Side-chain replacements in a minibinder against a YbaB/EbfC family protein

The target was a YbaB/EbfC DNA-binding family protein from Segniliparus.

Target sequence: MAEKSMTEPQQRSASPPPRKLATPEDFMPQFGVDVKEVIRLAKARLEKMYATEEALKKIRVRHTSEDEACTVEVDGMGKLLSLSLNHRISNLSGPEVGALVAKTCADAARSALIQFNDIVDEFNDTIHDDANFSREKYPDVY

Starting binder sequence: MSLFSKLKKGAKEIYEDTKKLVKTAEKLAKESGISSEELKKAIEEAREIIKEIEETLKRLISLA

Co-folded model of the target and the binder:
């Protein structure tokens, strides 16, 4: 009697093997793409873009001049959100107050730019790591 | 390269890469003969995510 379960060459089933017997064919990256995993990857990438956008929008830099006469707050674009001058400006001419404000704003904007750059660098590093992982997992897709 | 150029480049790369991944998944699903209602819904969901990525890219570009 033919030993049906033992005739491996002729018994190539279209069914996947049991999960506890995972083989390379069960996790073949070539063309059996798991659509759920693609959606998960796409959603994670979207969420990273949202998080980066929010982080950039939340940049607030408050800087006080060395003489403590001028304090400014700027956003991540360097937009002036607030300006405060105190009694210490009473010894300054109009041009000197103008220079003080300009320098205080420039120093605040420089700090905001550093924060902006750090957020962008983190975003780009994350994206490059995710892209390398996807290419290793799905080499035939790319 | 300016900071905005670095941000735009990274966001555009993720947009294009994600489109390529979804397009390949859709092509392979069609070639396998799988055409369930669940697969159709999943592909539509992936396309909506790509649209939201594109809209976010546009907002990031407008920061400049």
């Amino acid at each position: 009697m033919a030993e049906k379960s033992m005739t491996e060459p002729q018994q190539r089933s279209a069914s996947p093997p049991p999960r506890k017997l995972a083989t390379p064919e069960d996790f073949m990256p070539q063309f059996g793409v798991d659509v759920k995993e693609v959606i998960r990857l796409a959603k994670a990438r979207l969420e990273k873009m949202y998080a980066t956008e929010e982080a950039l929008k939340k940049i607030r830099v408050r800087h006080t001049s060395e003489d403590e006469a001028c304090t400014v707050e700027v956003d991540g674009m360097g937009k002036l959100l607030s300006l405060s001058l105190n009694h210490r400006i009473s010894n300054l001419s109009g041009p000197e107050v103008g220079a003080l404000v300009a320098k205080t704003c420039a120093d605040a904007a420089r700090s905001a730019l550093i924060q902006f750059n750090d957020i962008v660098d983190e975003f780009n590093d994350t994206i490059h790591d995710d892209a390398n992982f996807s290419r290793e997992k799905y080499p035939d897709v790319y | 390269m300016s900071l905005f150029s670095k941000l735009k480049k990274g966001a555009k790369e993720i947009y294009e890469d994600t489109k390529k991944l979804v397009k390949t998944a859709e092509k392979l699903a069609k070639e396998s003969g799988i055409s369930s209602e669940e697969l159709k819904k999943a592909i539509e969901e992936a396309r909506e995510i790509i649209k939201e990525i594109e809209e976010t890219l546009k907002r990031l570009i407008s920061l400049a």

Every structure and every effect on binding described here was predicted by computation, not measured.

The first variant was A25V+T56I. In the binder's first helix, A25 only grazed target V38, while T56 in the second helix lay against target M49. Predicted binding was improved, and this variant became the parent sequence. V25 met target V33, and I56 reached across target M49, Y50 and E53. Both replacements probably covered more nonpolar surface, although their contributions could not be separated.

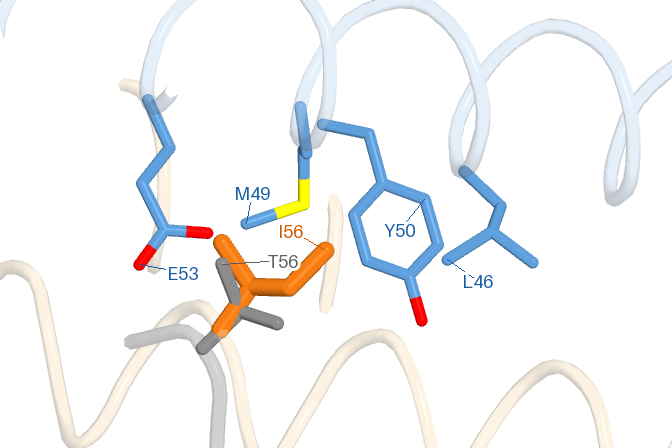
T56I beside target L46, M49, Y50 and E53, with the old side chain in gray, the new one in orange and target residues in blue. Each close-up shows one of several predicted models, with close polar atoms joined by dashes; the discussion ignores those that don't recur across predictions.

E45R+I53V altered the second helix, where E45 touched target I39 and formed a salt bridge with K43, and I53 rested on target L46 and M49. The variant was far inferior by the score, and no reliable binding arrangement emerged. Arginine may have been repelled by target K43, or valine may have left a gap; the pair did not distinguish these possibilities.

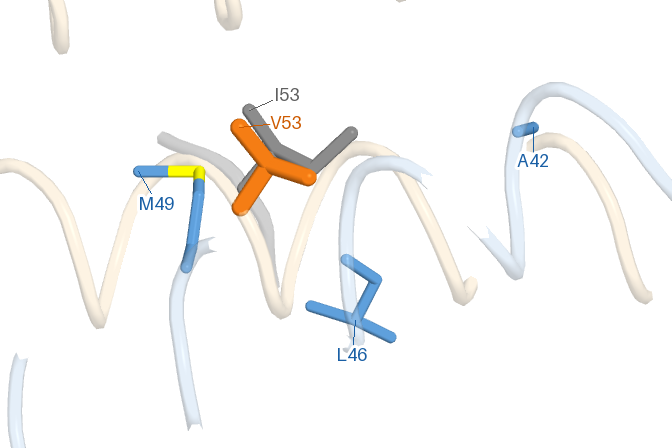
I53V with target A42, L46 and M49.

I53V was then made alone, shortening the side chain that met target L46 and M49. Predicted binding was greatly reduced. Valine kept both partners, while contacts shifted along the binder's first helix, where T18 lost target A42 and A11 lost target F123. The contacts did not readily explain so large an effect, but the missing carbon may have loosened a close fit. This replacement could by itself have accounted for the preceding result.

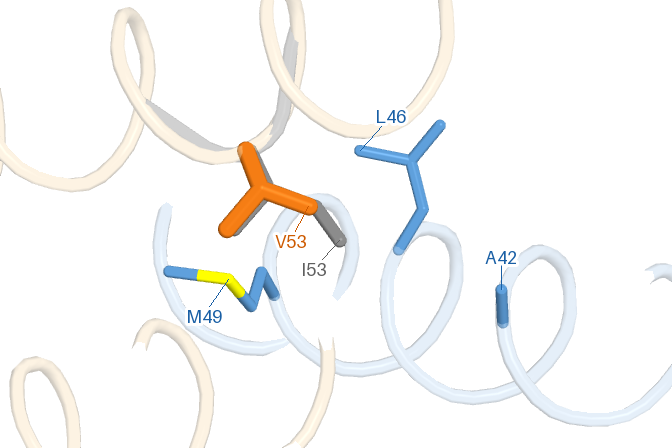
The single replacement I53V near target A42, L46 and M49.

E52I replaced a second-helix glutamate that leaned on target L46 and hydrogen-bonded to Y50. It was predicted to weaken binding. Isoleucine touched both residues but could not make the hydrogen bond, and binder E45 lost contact with target I39. A rigid, branched hydrophobe may have suited this position less than a long, flexible side chain with a polar tip.

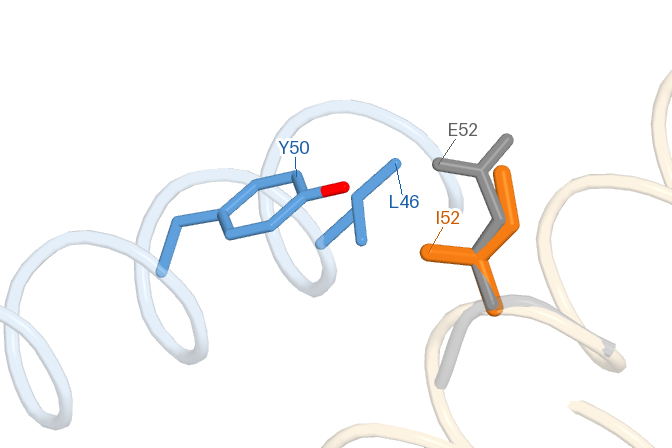
E52I alongside target L46 and Y50.

In K20I+A42W, the original lysine lay against target Y142 in the terminal loop, and the alanine, in the binder's second helix, brushed target V35 and I39. Predicted binding was essentially unchanged, and the parent sequence was kept. I20 retained target Y142, and W42 spread over target P24, V35 and I39, while binder L21 lost target V38. There was evidently room for a large ring, but gains and losses may have cancelled.

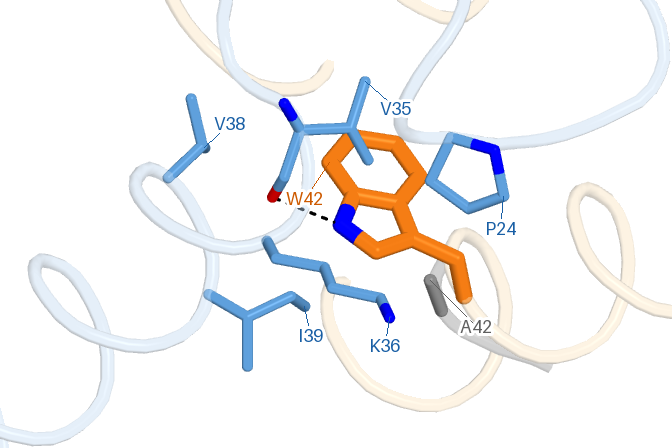
A42W among target P24, V35, K36, V38 and I39.

I49K changed a second-helix residue seated against target A42, K43 and L46. This variant was inferior by the score. Lysine still reached target A42 and K43 but no longer L46, and binder L21 lost target V38. The likely costs were poorer hydrophobic packing and a positive charge placed beside the target's own lysine.

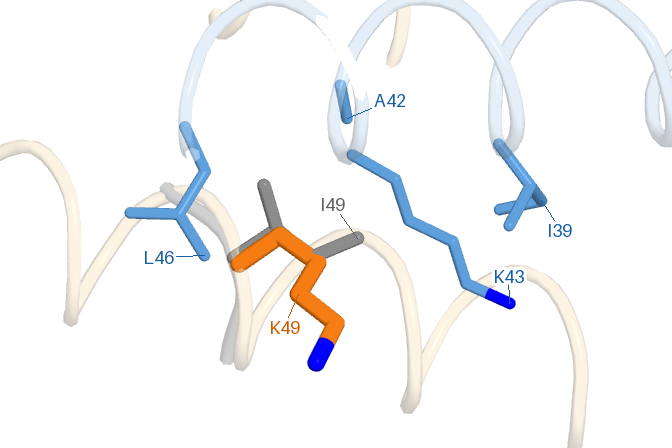
I49K next to target I39, A42, K43 and L46.

I14Y+D17Y+K20W+S36M came next. Along the first helix, I14 contacted target R45, M49 and I127, D17 paired with target R135 and touched Y142, and K20 also touched Y142. The binder's loop residue S36 had no consistent partner. Predicted binding fell sharply, and the binder could not be placed with confidence. Three new aromatic side chains on one helical face may have crowded the interface, though none was examined alone.

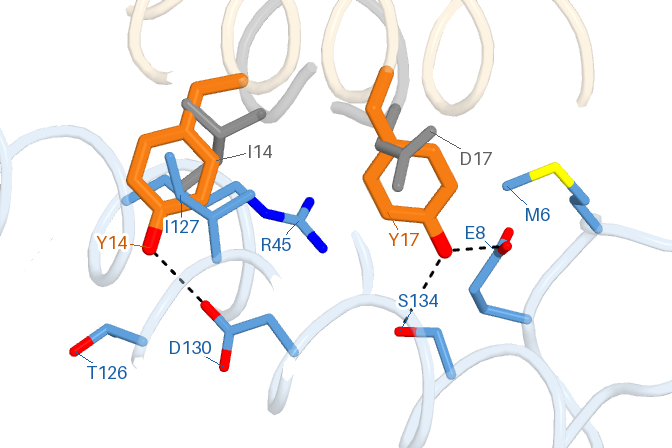
I14Y and D17Y with target residues including R45, T126, I127, D130 and S134.

L7V+T18F+I53F+I56L involved both helices. L7 sat against target F116, V120 and F123, and T18 touched target A42 and hydrogen-bonded to R45. I53 met target L46 and M49, and I56 met target M49, Y50 and E53. The set was predicted to weaken binding severely and gave no dependable model of the complex. Phenylalanines at 18 and 53 were plausibly too large for the space against the target helix, but the other replacements could also have contributed.

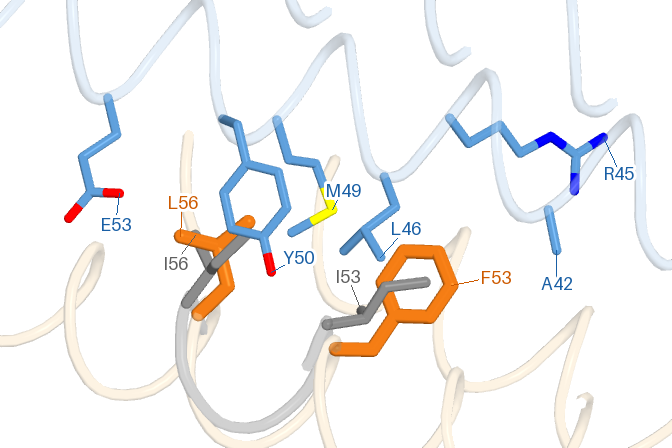
I56L and I53F facing target A42, R45, L46, M49, Y50 and E53.

A42G removed the binder methyl group that lay just within reach of target V35 and I39. The variant was about level with the parent sequence by the score and was not adopted. Glycine remained marginally in contact with target I39, and binder D17 lost its salt bridge to target R135. Neither the methyl group nor that bridge appeared to contribute much.

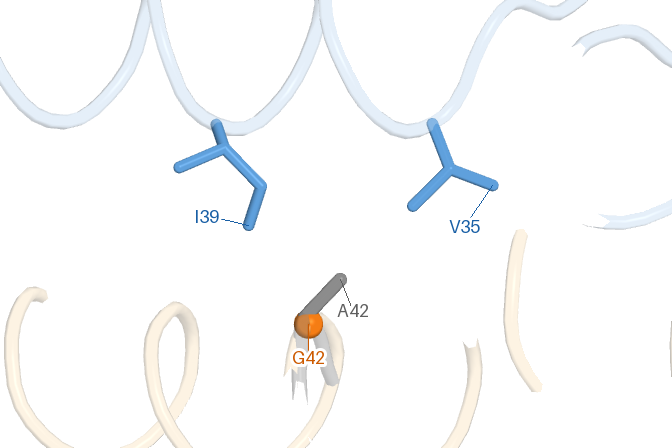
A42G opposite target V35 and I39.

The next variant was K6R+A11K+I34V+E52F. K6 had touched target V120, formed a salt bridge with D121 and made a backbone hydrogen bond with N124, and A11 had faced target M49 and F123. The loop residue I34 had met target F27, and E52 had engaged target L46 and Y50. Predicted binding was much reduced, with no trustworthy placement of the binder. One possible cause among the four was the long, charged lysine at 11, where alanine had fitted between nonpolar side chains.

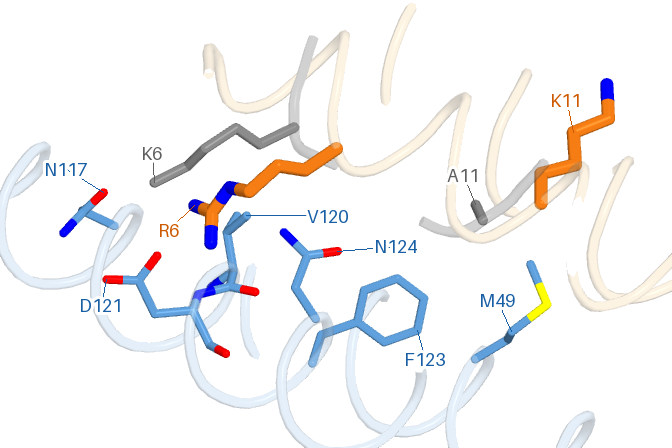
K6R and A11K, overlaid on the parent sequence's pose, with target M49, N117, V120, D121, F123 and N124.

L7E+G10A changed the leucine lying on target F116, V120 and F123, and a first-helix glycine that skimmed target F123, N124 and I127. By the score it was far inferior, and its position on the target was uncertain. Burying a carboxylate against a hydrophobic patch would be costly, and even a methyl group at 10 might have obstructed the close approach of the helices.

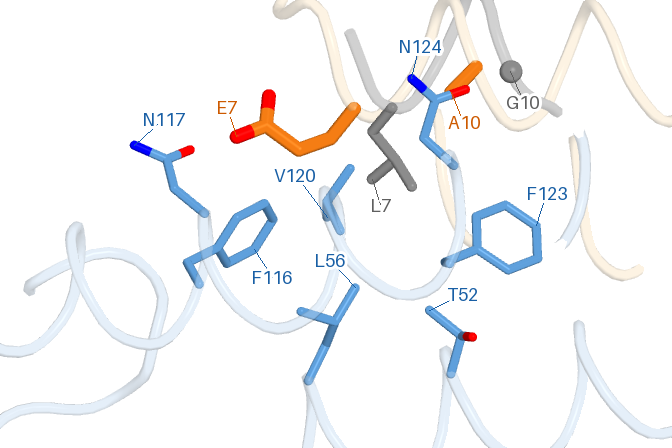
L7E and G10A near target residues including F116, N117, V120, F123 and N124.

In A11K+L21A+E45Q+I53F, the original A11 contacted target M49 and F123, and L21 nestled among target V38, Y138, V141 and Y142. E45 engaged target I39 and K43, and I53 lay on target L46 and M49. Predicted binding dropped steeply, and again no convincing complex formed. Truncating L21 presumably emptied a hydrophobic site, while the larger residues at 11 and 53 may have crowded target M49. No single cause could be assigned.

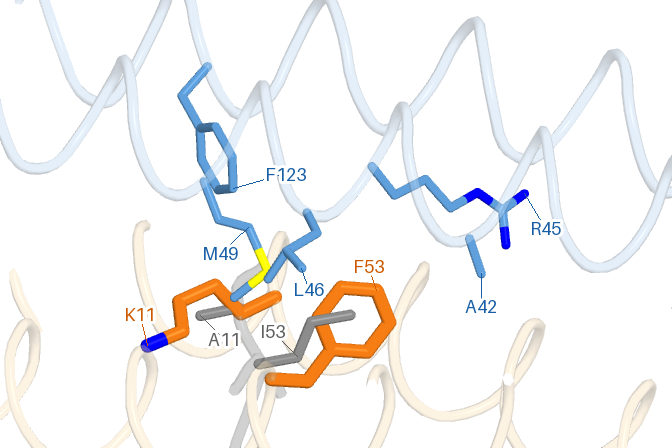
I53F and A11K around target A42, R45, L46, M49 and F123.

E45D shortened the binder glutamate that touched target I39 and paired with K43. It left predicted binding about the same, and the parent sequence stayed in place. Aspartate made no lasting contact with the target, and binder K6 and L21 lost their links to target N124 and V38, respectively. The salt bridge therefore seemed dispensable, as solvent-exposed ion pairs often are.

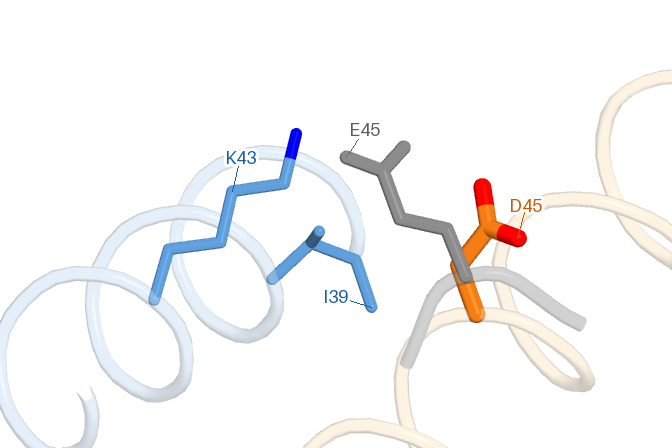
E45D with target I39 and K43.

L28Q replaced a leucine late in the first helix that rested against target F31. It was predicted to strengthen binding and was carried into the parent sequence. Glutamine kept the contact with target F31 and added a hydrogen bond to the backbone of target G32. Binder T24 also gained target V33, while D17 lost its bridge to target R135. The amide probably helped by satisfying an exposed backbone group while the rest of the side chain still covered the ring.

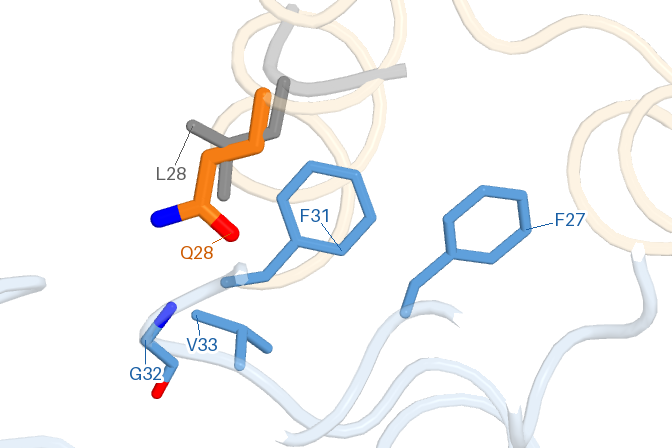
L28Q beside target F27, F31, G32 and V33.

L3P+D17S+A42L+E52K followed. Near the binder's amino terminus, L3 touched target F116 and N117, while D17 formed a salt bridge with target R45 and both touched and hydrogen-bonded to Y142. A42 was at the fringe of target V35 and I39, and E52 contacted target L46 and hydrogen-bonded to Y50. The variant was superior by the score and became the parent sequence.

P3 added target L113, S17 hydrogen-bonded to target R45 and Y142, and L42 settled against target V35, K36 and I39, although binder L39 lost target V35. K52 kept only target L46, so the bond to Y50 was not essential in this setting. Proline is readily accommodated at the start of a helix, and leucine may have filled spare room, but the gain belonged to the set as a whole.

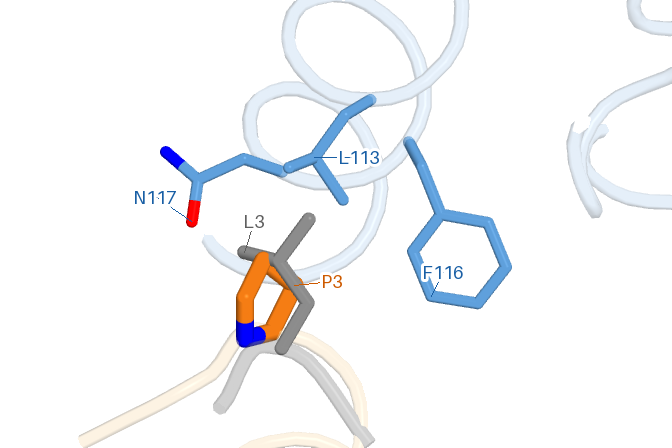
L3P against target L113, F116 and N117.

K6L+E45F+I49F+L60M was made on this background. K6 had hydrogen-bonded to target N117 and N124 and paired with D121. E45 had engaged target I39 and K43, I49 had met target A42, K43 and L46, and L60 had touched target E53. Predicted binding was greatly reduced. L6 retained only the backbone hydrogen bond with target N124, F45 kept only target I39, F49 kept the isoleucine's partners, and M60 added target M49 and T52. Binder L7, E38 and L63 lost target F116, K36 and M77, respectively. Lost polar pairings and bulky rings that disturbed the fit were both plausible causes.

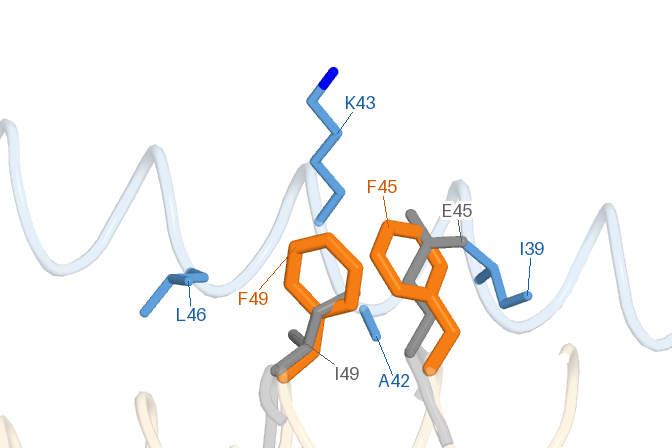
I49F and E45F along target I39, A42, K43 and L46.

F4Y+I14A altered the first helix, where F4 lay on target M77 and F116, and I14 on target R45, M49 and I127. Predicted binding was little changed, and the replacements were not retained. Y4 added target L113, whereas A14 kept only target I127. Binder L7 gained target L56, and binder E13 gained target I127 and A131. Either position 14 tolerated a small residue or these new contacts compensated for it.

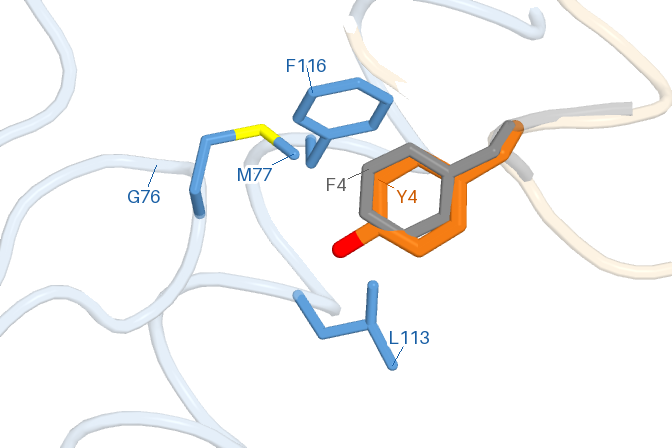
F4Y near target G76, M77, L113 and F116.

The best design overall carried L3P+D17S+A25V+L28Q+A42L+E52K+T56I. Its predicted binding was greatly improved over the start, and its interface was modelled with confidence.

Final binder sequence: MSPFSKLKKGAKEIYESTKKLVKTVEKQAKESGISSEELKKLIEEAREIIKKIEEILKRLISLA

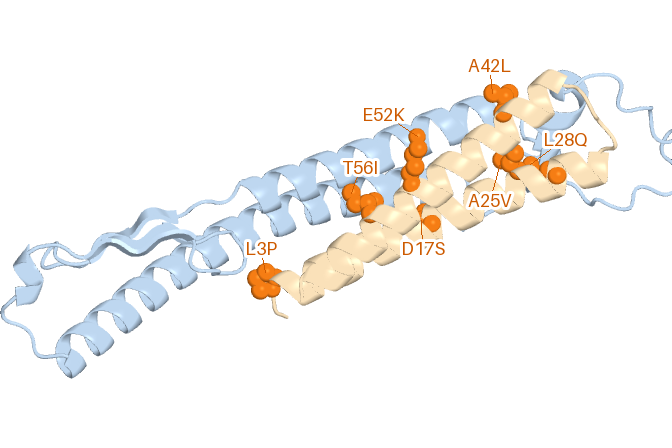
The whole final complex, with the target in pale blue, the binder in pale orange and side chains that differ from the start as orange spheres.

For this target, the predictions favored closely fitted aliphatic side chains along the helix bearing target L46 and M49. Binder position 53 had the clearest preference, for isoleucine over valine, and isoleucine also suited positions 49 and 56. On the first helix, the favored designs kept F4 and L7 against the patch around target F116, small residues at 10 and 11, and L21 between target V38 and the terminal tyrosines, although the evidence for these came from combined replacements. Valine at 25 and leucine at 42 extended the nonpolar cover around target V35.

Polar groups were favored where they had suitable partners: glutamine at binder position 28 beside the target backbone near F31 and, less certainly, lysine at 6 near target D121 and serine or aspartate at 17 near target R45 and Y142. Position 42 tolerated a wide range of sizes, and position 45 did not need its salt bridge. The predictions argued against shortening I53, placing lysine at 49 or isoleucine at 52 and, more tentatively, against putting charges at 7 or 11 or introducing several aromatic rings into the interface at once.